# Fitting a helical minibinder to an Rrf2 family regulator

The site on this Rrf2 family transcriptional regulator from Actinomycetota poses a mixed chemical problem. Its helices present leucine, isoleucine, alanine and tryptophan, while charged side chains and loops with polar backbone groups lie alongside. A binder has to cover the greasy surface without stranding the polar groups away from water.

Target sequence: MKLELMPRTDLAVRALRYLADGETRNSDDIAAAIRSTPQHIQHVMAPLTGAGWVRSRRGPSGGYTIDPEADPSILELIEAVEGPTADGQCVLRTSTCTEALPCALHDAWVQARKALVDALGQRPVIEQSNPLNGGKE

Starting minibinder, 64 residues: HEKKKVKKAIKRFIKKLKDELGPDYEEELDDLLEILEEADDEDDDEILIIFYFQIFKYAQLARQ

Predicted starting complex, target first:
């Protein structure tokens, strides 16, 4: 495997960062900014609007605007995009995933999962312009 | 330092996956290890997201 195409989550991160300046942008603008297509943008933005981080307005002058209080971590964004699914898939945060693994993998999985969850949970998607928040990470 | 901890933990898991899943996945998992070794600090978010999806995928393949 070379680096594969970015998953839906990575496009969502890029889209949210593009909207961080508070401007309203339409699907064409967002698609150009994150190197996707306007047809795909509704799919990319749906979990962000569902989580309340982005507001959408319909109509000819419509578009997407970041909610001024939106401050998700990368982990929170991943969970919104991937979510607890109706097919019963576990999320990285729950310990129930480890009960299904072979014993030989259990300890290594717990350590890798914890390291990723801790790192992703500490990284905000939107960097503050003031170092007070950005310097913590 | 924090990135070094994450890389170490992920490497350990991938190596144990190779032992558990056997030769059918060996080349894929070796490719993942190579990508992790070549990762720079400047690519932190992208690497973490990639490995989030990869370790989740292979953990599901290894389920009993």
């Amino acid at each position: 495997m070379k680096l594969e195409l970015m998953p839906r989550t990575d496009l969502a991160v890029r889209a949210l960062r593009y909207l961080a300046d508070g401007e309203t942008r339409n699907s064409d603008d967002i698609a150009a900014a994150i190197r996707s297509t306007p047809q795909h943008i509704q799919h990319v933005m749906a979990p962000l609007t569902g989580a309340g981080w982005v507001r959408s307005r319909r109509g000819p002058s419509g578009g997407y605007t970041i909610d001024p209080e939106a401050d998700p971590s990368i982990l929170e964004l991943i969970e919104a995009v991937e979510g607890p699914t109706a097919d019963g898939q576990c999320v990285l945060r729950t310990s129930t995933c480890t009960e299904a693994l072979p014993c030989a993998l259990h300890d290594a999985w717990v350590q890798a999962r914890k390291a990723l969850v801790d790192a992703l949970g500490q990284r905000p998607v939107i960097e503050q312009s003031n170092p007070l928040n950005g310097g913590k990470e | 330092h924090e990135k070094k901890k994450v890389k170490k933990a992920i490497k350990r898991f991938i190596k144990k996956l190779k032992d558990e899943l056997g030769p059918d996945y060996e080349e894929e998992l070796d490719d993942l290890l190579e990508i992790l070794e070549e990762a720079d600090d400047e690519d932190d978010d992208e690497i973490l997201i990639i490995f989030y999806f990869q370790i989740f995928k292979y953990a599901q393949l290894a389920r009993q």

All structures and binding outcomes here are computed predictions, with no experiment behind them.

At the start, binder helix 1 lies along the target from Leu105 to Leu116, and helix 2 touches the target's N-terminus. Helix 3 covers the widest area, reaching target Ile74, Ile78, Trp109 and Leu120. Each mutant is built on the template, meaning the best design so far, and is compared with it.

## Glutamate in place of Arg12

Glutamate in place of Arg12 leaves predicted affinity about the same. The helix 1 arginine rests against target Ala108, whereas the glutamate only grazes it. Neither that contact nor the positive charge seems to matter much, and the template keeps arginine.

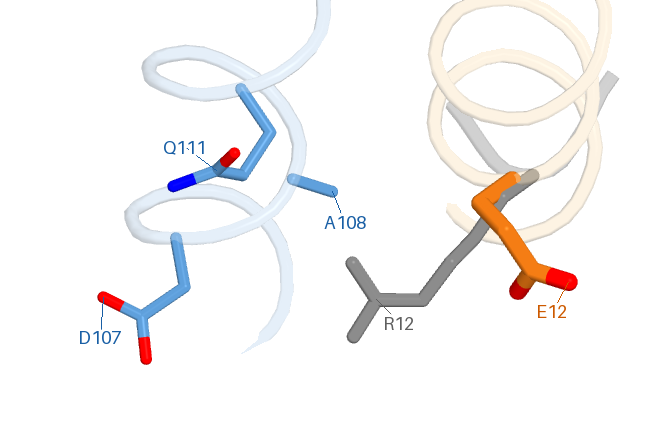
Glutamate (orange) in place of binder Arg12 (gray), with target Asp107, Ala108 and Gln111 in blue. Throughout, dashed lines are the polar contacts of just the one model drawn; the text counts only contacts that most of the models share.

## Aspartate in place of Glu2

With aspartate in place of Glu2, the predicted effect is neutral. The glutamate only brushes target Ala119 and Gln122, and the shorter acid has no lasting contact. There is apparently little to lose at this end of helix 1, and the swap is not kept.

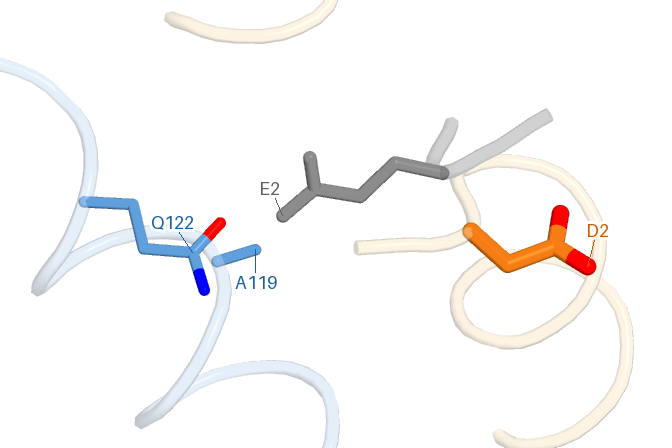
Aspartate in place of binder Glu2, with target Ala119 and Gln122.

## Asparagine in place of Gln54

The mutant with asparagine in place of Gln54 is predicted to bind worse, and it cannot be placed reliably on the target. The helix 3 glutamine makes only glancing contact with target Met1 and Glu4, too little to explain why removing one methylene should hurt.

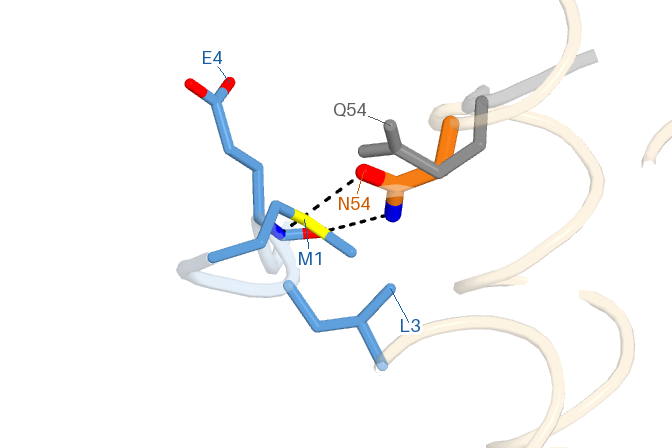
Asparagine in place of binder Gln54, with target Met1, Leu3 and Glu4.

## Aspartate in place of Arg12

Aspartate in place of Arg12 is predicted to bind about as well as the template, which stays unchanged. The contact with target Ala108 disappears, as does that between binder Leu32 and target Met1. With both acids accepted, position 12 looks permissive.

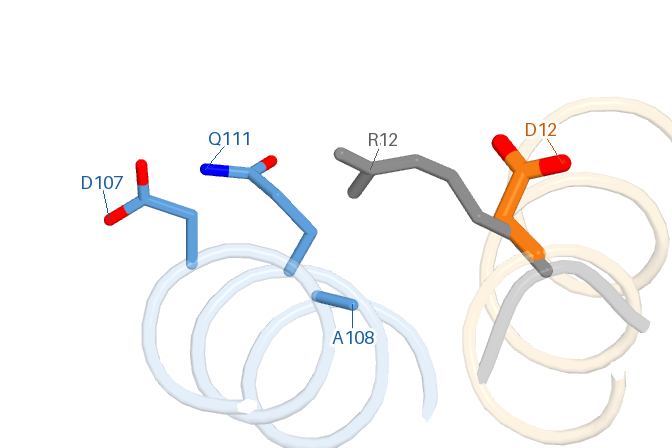
Aspartate in place of binder Arg12, with target Asp107, Ala108 and Gln111.

## Leucine in place of Ile49

Leucine in place of Ile49 lowers predicted affinity. The isoleucine sits on helix 3 against target Ile74, while the mutant's pose is uncertain. These side chains are isomers, so the position of the branch probably matters as well as hydrophobic bulk.

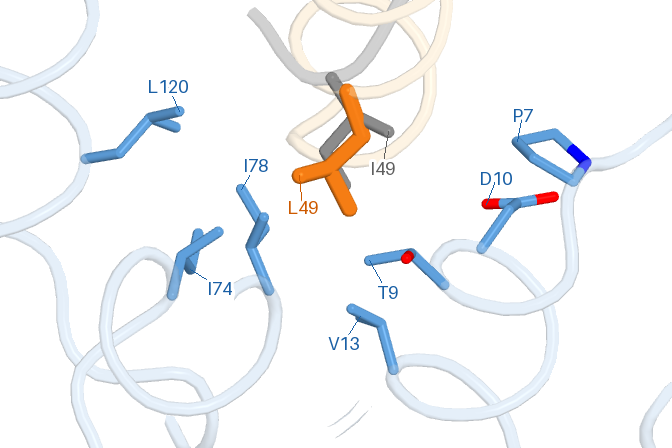
Leucine in place of binder Ile49, with target residues including Thr9, Val13, Ile74 and Ile78.

## Glutamate in place of Ile10 and methionine in place of Tyr52

This mutant combines glutamate in place of Ile10 with methionine in place of Tyr52, and is predicted to bind far worse. In the template, Ile10 covers target Leu116, and the Tyr52 ring lies against target Ile78, Leu92 and Leu120. No trustworthy pose emerges for the mutant. A charge facing leucine and the loss of a broad ring could each be costly, but their effects cannot be separated.

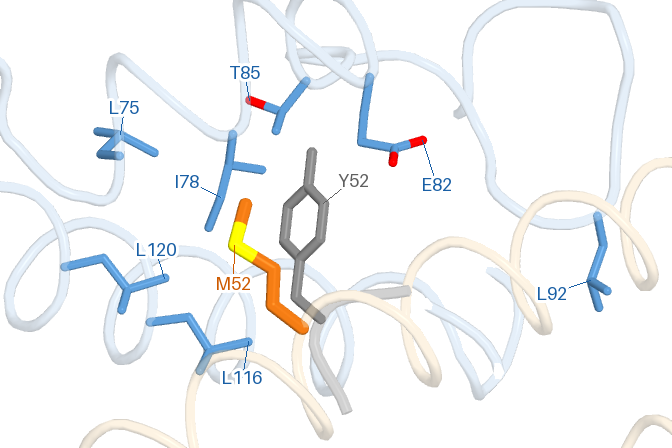
Methionine in place of binder Tyr52, with target residues including Ile78, Leu92 and Leu120.

## Glycine in place of Ile55

The predicted effect of glycine in place of Ile55 is negative. Isoleucine spans target Trp109, Ala112 and Leu116, and without it the binder's placement is unresolved. Glycine offers no side chain to this nonpolar patch and may also loosen helix 3.

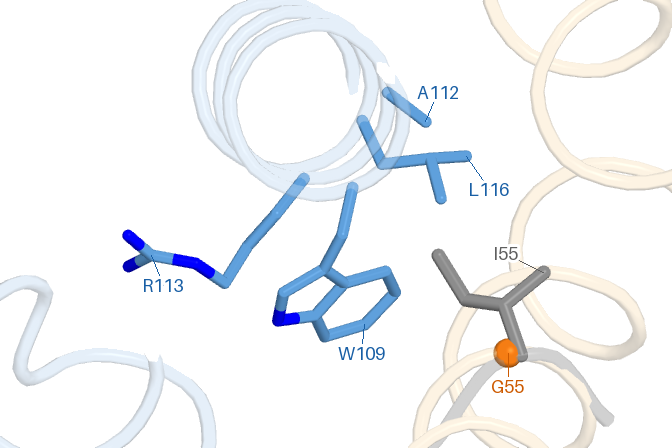
Glycine in place of binder Ile55, with target Trp109, Ala112, Arg113 and Leu116.

## Proline in place of Glu46

Predicted affinity is far lower with proline in place of Glu46, and the modelled complex is unreliable. The glutamate has no persistent target contact, which points toward a backbone effect. Proline lacks an amide hydrogen and restricts the chain, so it may distort the early part of helix 3.

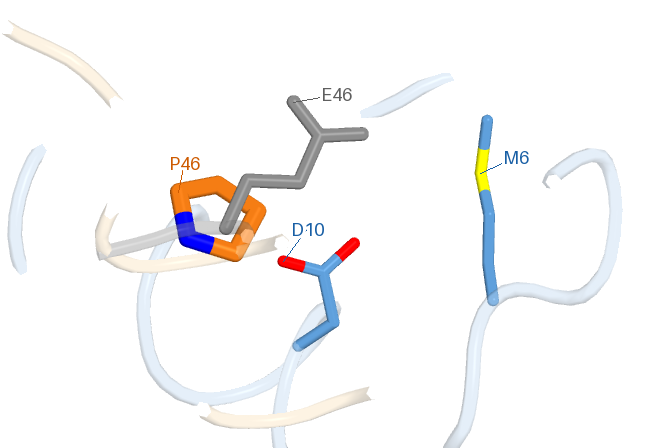
Proline in place of binder Glu46, with target Met6 and Asp10.

## Isoleucine in place of Gln54

Isoleucine in place of Gln54 is predicted to bind worse, with no dependable pose. A shorter amide and a branched hydrocarbon have now both lost ground, although glutamine hardly reaches target Met1 and Glu4. Both favor helices less than glutamine does, a possible reason where the contacts offer none.

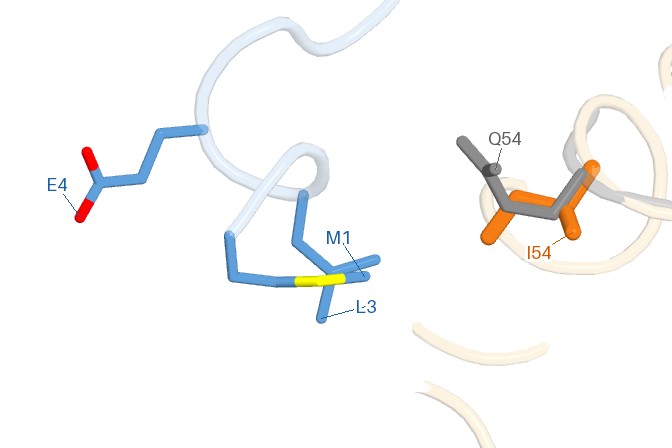
Isoleucine in place of binder Gln54, with target Met1, Leu3 and Glu4.

## Glutamate in place of Ala62

Glutamate in place of Ala62 has a negative predicted effect. The alanine, at the end of helix 3, lightly touches target Leu101, Pro102 and Leu105. The mutant's position is too uncertain to inspect, but a larger, charged group plausibly fits poorly among these nonpolar neighbors.

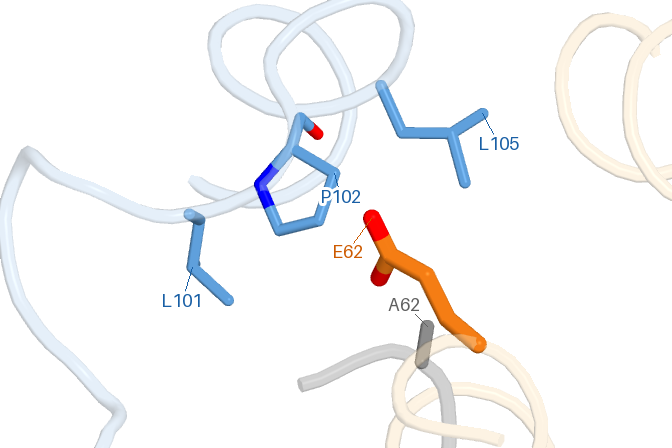
Glutamate in place of binder Ala62, with target Leu101, Pro102 and Leu105.

## Phenylalanine in place of Asp44

With phenylalanine in place of Asp44, the mutant is predicted to bind better and becomes the template. Old and new side chains alike only skim target Arg123. Elsewhere, binder Asp45 settles against Arg123 and binder Leu48 reaches target Ala119. Binder Ala9 and Ile55 lose target Ala112, and binder Leu32 loses target Met1.

The ring's own contacts do not explain the gain. Removing one charge from a very acidic stretch may ease internal repulsion and let helix 3 sit differently.

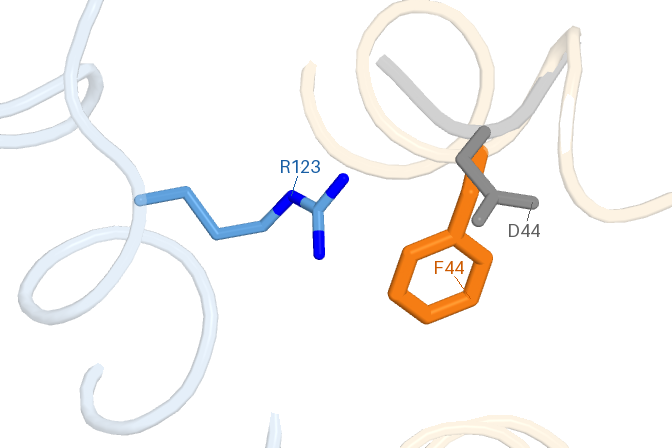
Phenylalanine in place of binder Asp44, with target Arg123.

## Glutamine in place of Phe56

Glutamine in place of Phe56 raises predicted affinity and joins Phe44 in the template. The ring lies against target Cys90 and Val91, whereas glutamine lies against Leu92 in the same loop. Binder Arg63 gains contact with target Leu101, and binder Asp45 gives up its packing against target Arg123. An amide can pair with peptide groups, so it may suit this loop better than a bulky ring.

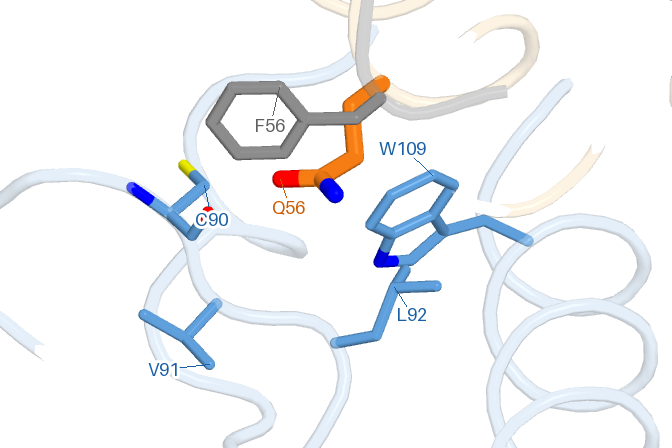
Glutamine in place of binder Phe56, with target Cys90, Val91, Leu92 and Trp109.

## Histidine in place of Glu20

Histidine in place of Glu20 makes no appreciable difference to predicted affinity and is not carried forward. Either residue rests on target Pro102 and Leu105, suggesting that this contact needs no negative charge. Other changes appear to cancel: the binder picks up target Thr85 and Arg113, while its Phe13 loses target Leu105 and its Tyr52 and Gln56 lose target Leu92.

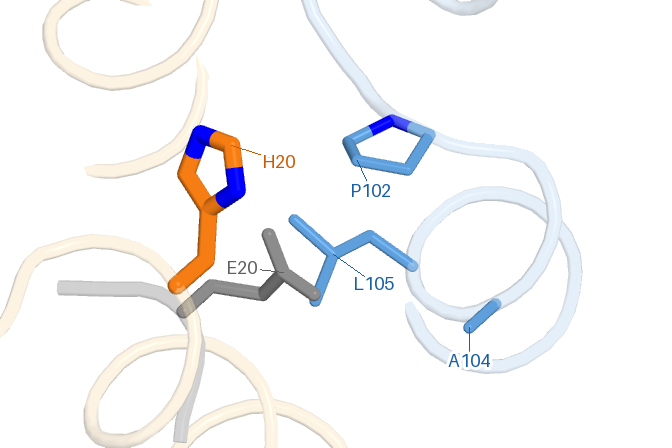
Histidine in place of binder Glu20, with target Pro102, Ala104 and Leu105.

## Proline in place of Glu46, alongside Phe44 and Gln56

On this template, proline in place of Glu46 is predicted to bind far worse. The glutamate now sits near the like charge of target Asp10, which proline scarcely touches. Binder Arg12 and Ile50 lose target Ala108 and Leu5 respectively, although binder Leu17 gains target Leu105. Relieving repulsion ought to help, so backbone strain remains a likely explanation on both templates.

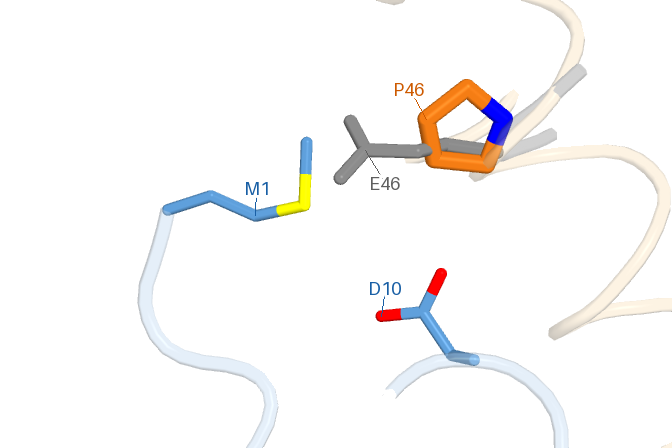
Proline in place of binder Glu46, with target Met1 and Asp10.

## Serine in place of Ile49

The predicted effect of serine in place of Ile49 is strongly negative. Isoleucine here contacts target Thr9 and Ile74, and the mutant finds no convincing pose. A small hydroxyl side chain probably leaves that space unfilled. Together with the leucine result, this suggests a need for both nonpolar volume and a particular shape.

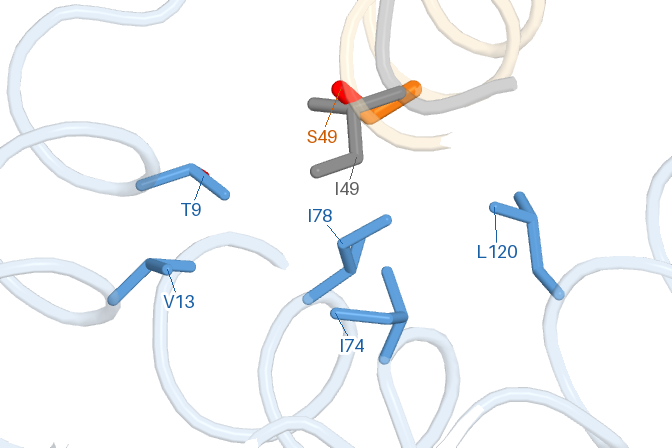
Serine in place of binder Ile49, with target Thr9, Val13, Ile74, Ile78 and Leu120.

## Tyrosine in place of Phe13

Predicted affinity is lower with tyrosine in place of Phe13. Both rings cover target Leu105, Ala108, Trp109 and Ala112, so the cost may come from bringing a hydroxyl onto a nonpolar patch. Binder Arg12 and Gln56 also lose target Ala108 and Leu92 respectively. Binder Leu17 gains target Leu105, and binder Lys3 escapes the like charge of target Arg123, evidently without making up the difference.

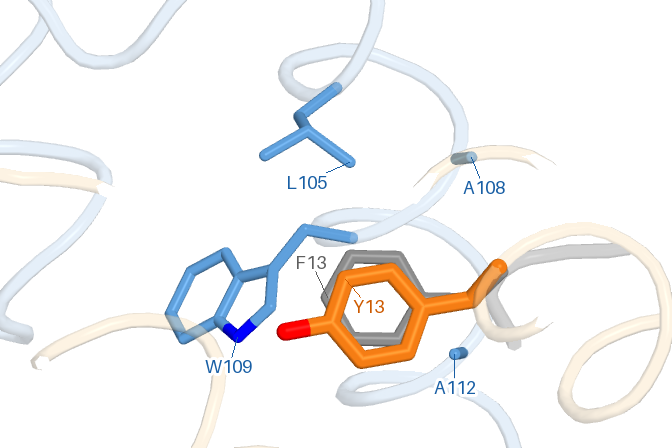
Tyrosine in place of binder Phe13, with target Leu105, Ala108, Trp109 and Ala112.

## Leucine in place of Phe53

Leucine in place of Phe53 gives a mutant predicted to bind far worse. Phenylalanine bridges target Met6, Thr9, Ile78 and Glu82, whereas leucine keeps only Glu82 and adds target Pro7. The smaller side chain seems unable to span both stretches of the target as fully as the flat ring.

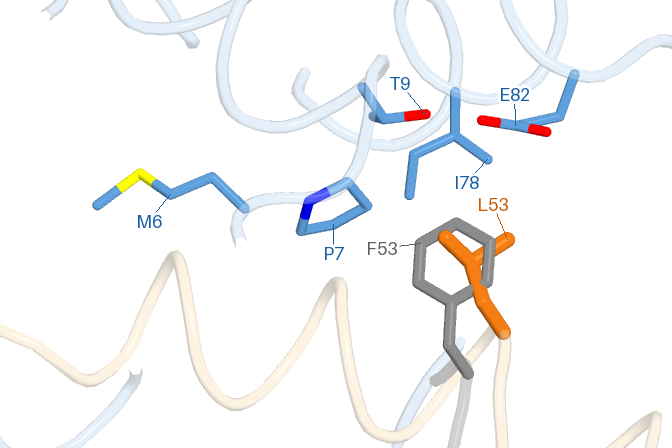
Leucine in place of binder Phe53, with target Met6, Pro7, Thr9, Ile78 and Glu82.

## Phenylalanine in place of Ile50 and lysine in place of Arg63

Together, phenylalanine in place of Ile50 and lysine in place of Arg63 have a positive predicted effect, and both enter the template. Position 50 keeps target Leu3 and trades target Leu5 for Glu4. Binder Ile35, Ile47 and Leu48 gain target Met1, Leu3 and Arg123 respectively, while binder Phe53 loses target Thr9.

In the binder's tail, arginine hydrogen bonds to the backbone of target Cys97 and lies against Cys97, Ala100 and Leu101. Lysine bonds instead to the backbone of target Gly88 and lies against Cys90, Cys97 and Ala100. Fuller coverage of the target's N-terminus, the new loop contact, or both could be responsible, since neither swap is tried alone.

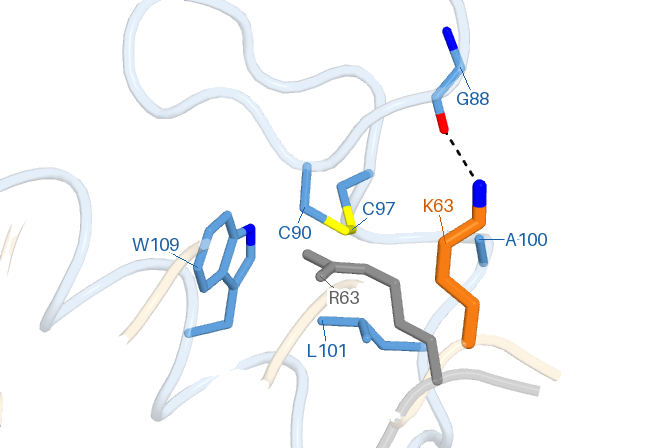
Lysine in place of binder Arg63, with target residues including Gly88, Cys90, Cys97 and Ala100.

## Isoleucine in place of Gln64

With isoleucine in place of Gln64, the mutant is predicted to bind worse. The terminal glutamine leans on target Pro102 and makes a backbone-to-backbone hydrogen bond with target Ala100, and isoleucine holds neither contact. Its backbone could form the same bond, so the side chain probably helps position the tail. Elsewhere, new binder contacts with target Leu105, Arg113 and Leu116 come with losses at target Leu3, Pro102 and Ala108.

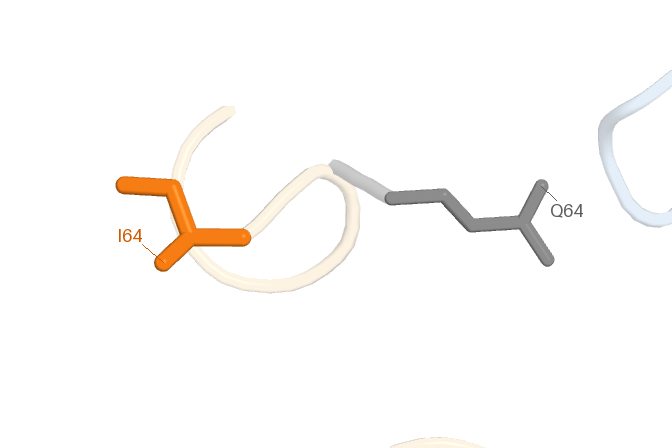
Isoleucine in place of binder Gln64, with the old binder laid onto the new pose and no target residue close enough to draw.

## The design with Phe44, Phe50, Gln56 and Lys63

The best design overall carries phenylalanine in place of both Asp44 and Ile50, glutamine in place of Phe56, and lysine in place of Arg63. It is predicted to bind far better than the starting design, and its interface is modelled with confidence.

Final sequence: HEKKKVKKAIKRFIKKLKDELGPDYEEELDDLLEILEEADDEDFDEILIFFYFQIQKYAQLAKQ

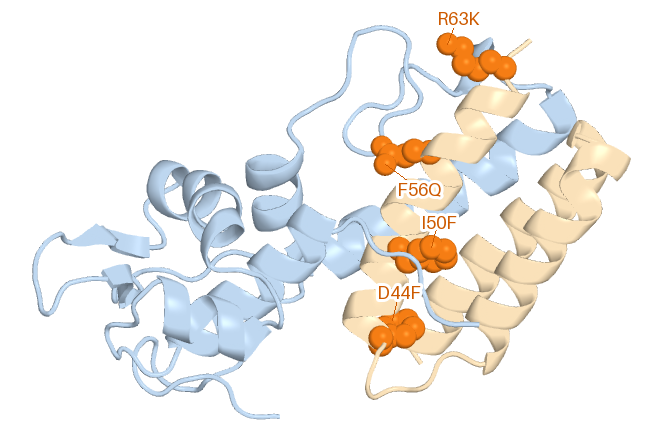
The whole final complex, with the target pale blue, the binder pale orange and the side chains that differ from the start as orange spheres.

## What this target wants from a binder

The predictions favor a closely fitted nonpolar center. Binder Phe13 and Ile55 cover the surface around target Trp109 and Ala112, binder Ile49 meets target Ile74 and Ile78, and binder Phe53 lies against target Met6 and Glu82. Among the residues tried, phenylalanine is preferred at 13 and 53, and isoleucine at 49 and 55. Binder Ile10, Leu48 and Tyr52 extend this surface over target Leu116 and Leu120, though none is tested alone.

Along the target's loops, the models favor polar groups that reach backbone. In the final complex, binder Gln56, Gln60 and Lys63 hydrogen bond to target Leu92, Cys90 and Gly88 respectively, and the Gln64 backbone pairs with target Ala100. At the other end of helix 3, binder Asp45 forms salt bridges with target Arg17 and Arg123, and phenylalanine is favored over aspartate at neighboring position 44. Binder Phe50, over target Leu3, is supported only together with Lys63.

Binder positions 2, 12 and 20 tolerate the polar swaps tried. The predictions argue against proline at 46, glycine at 55, smaller or more polar side chains in the center, an acid at 62, isoleucine at 64, and asparagine or isoleucine at 54.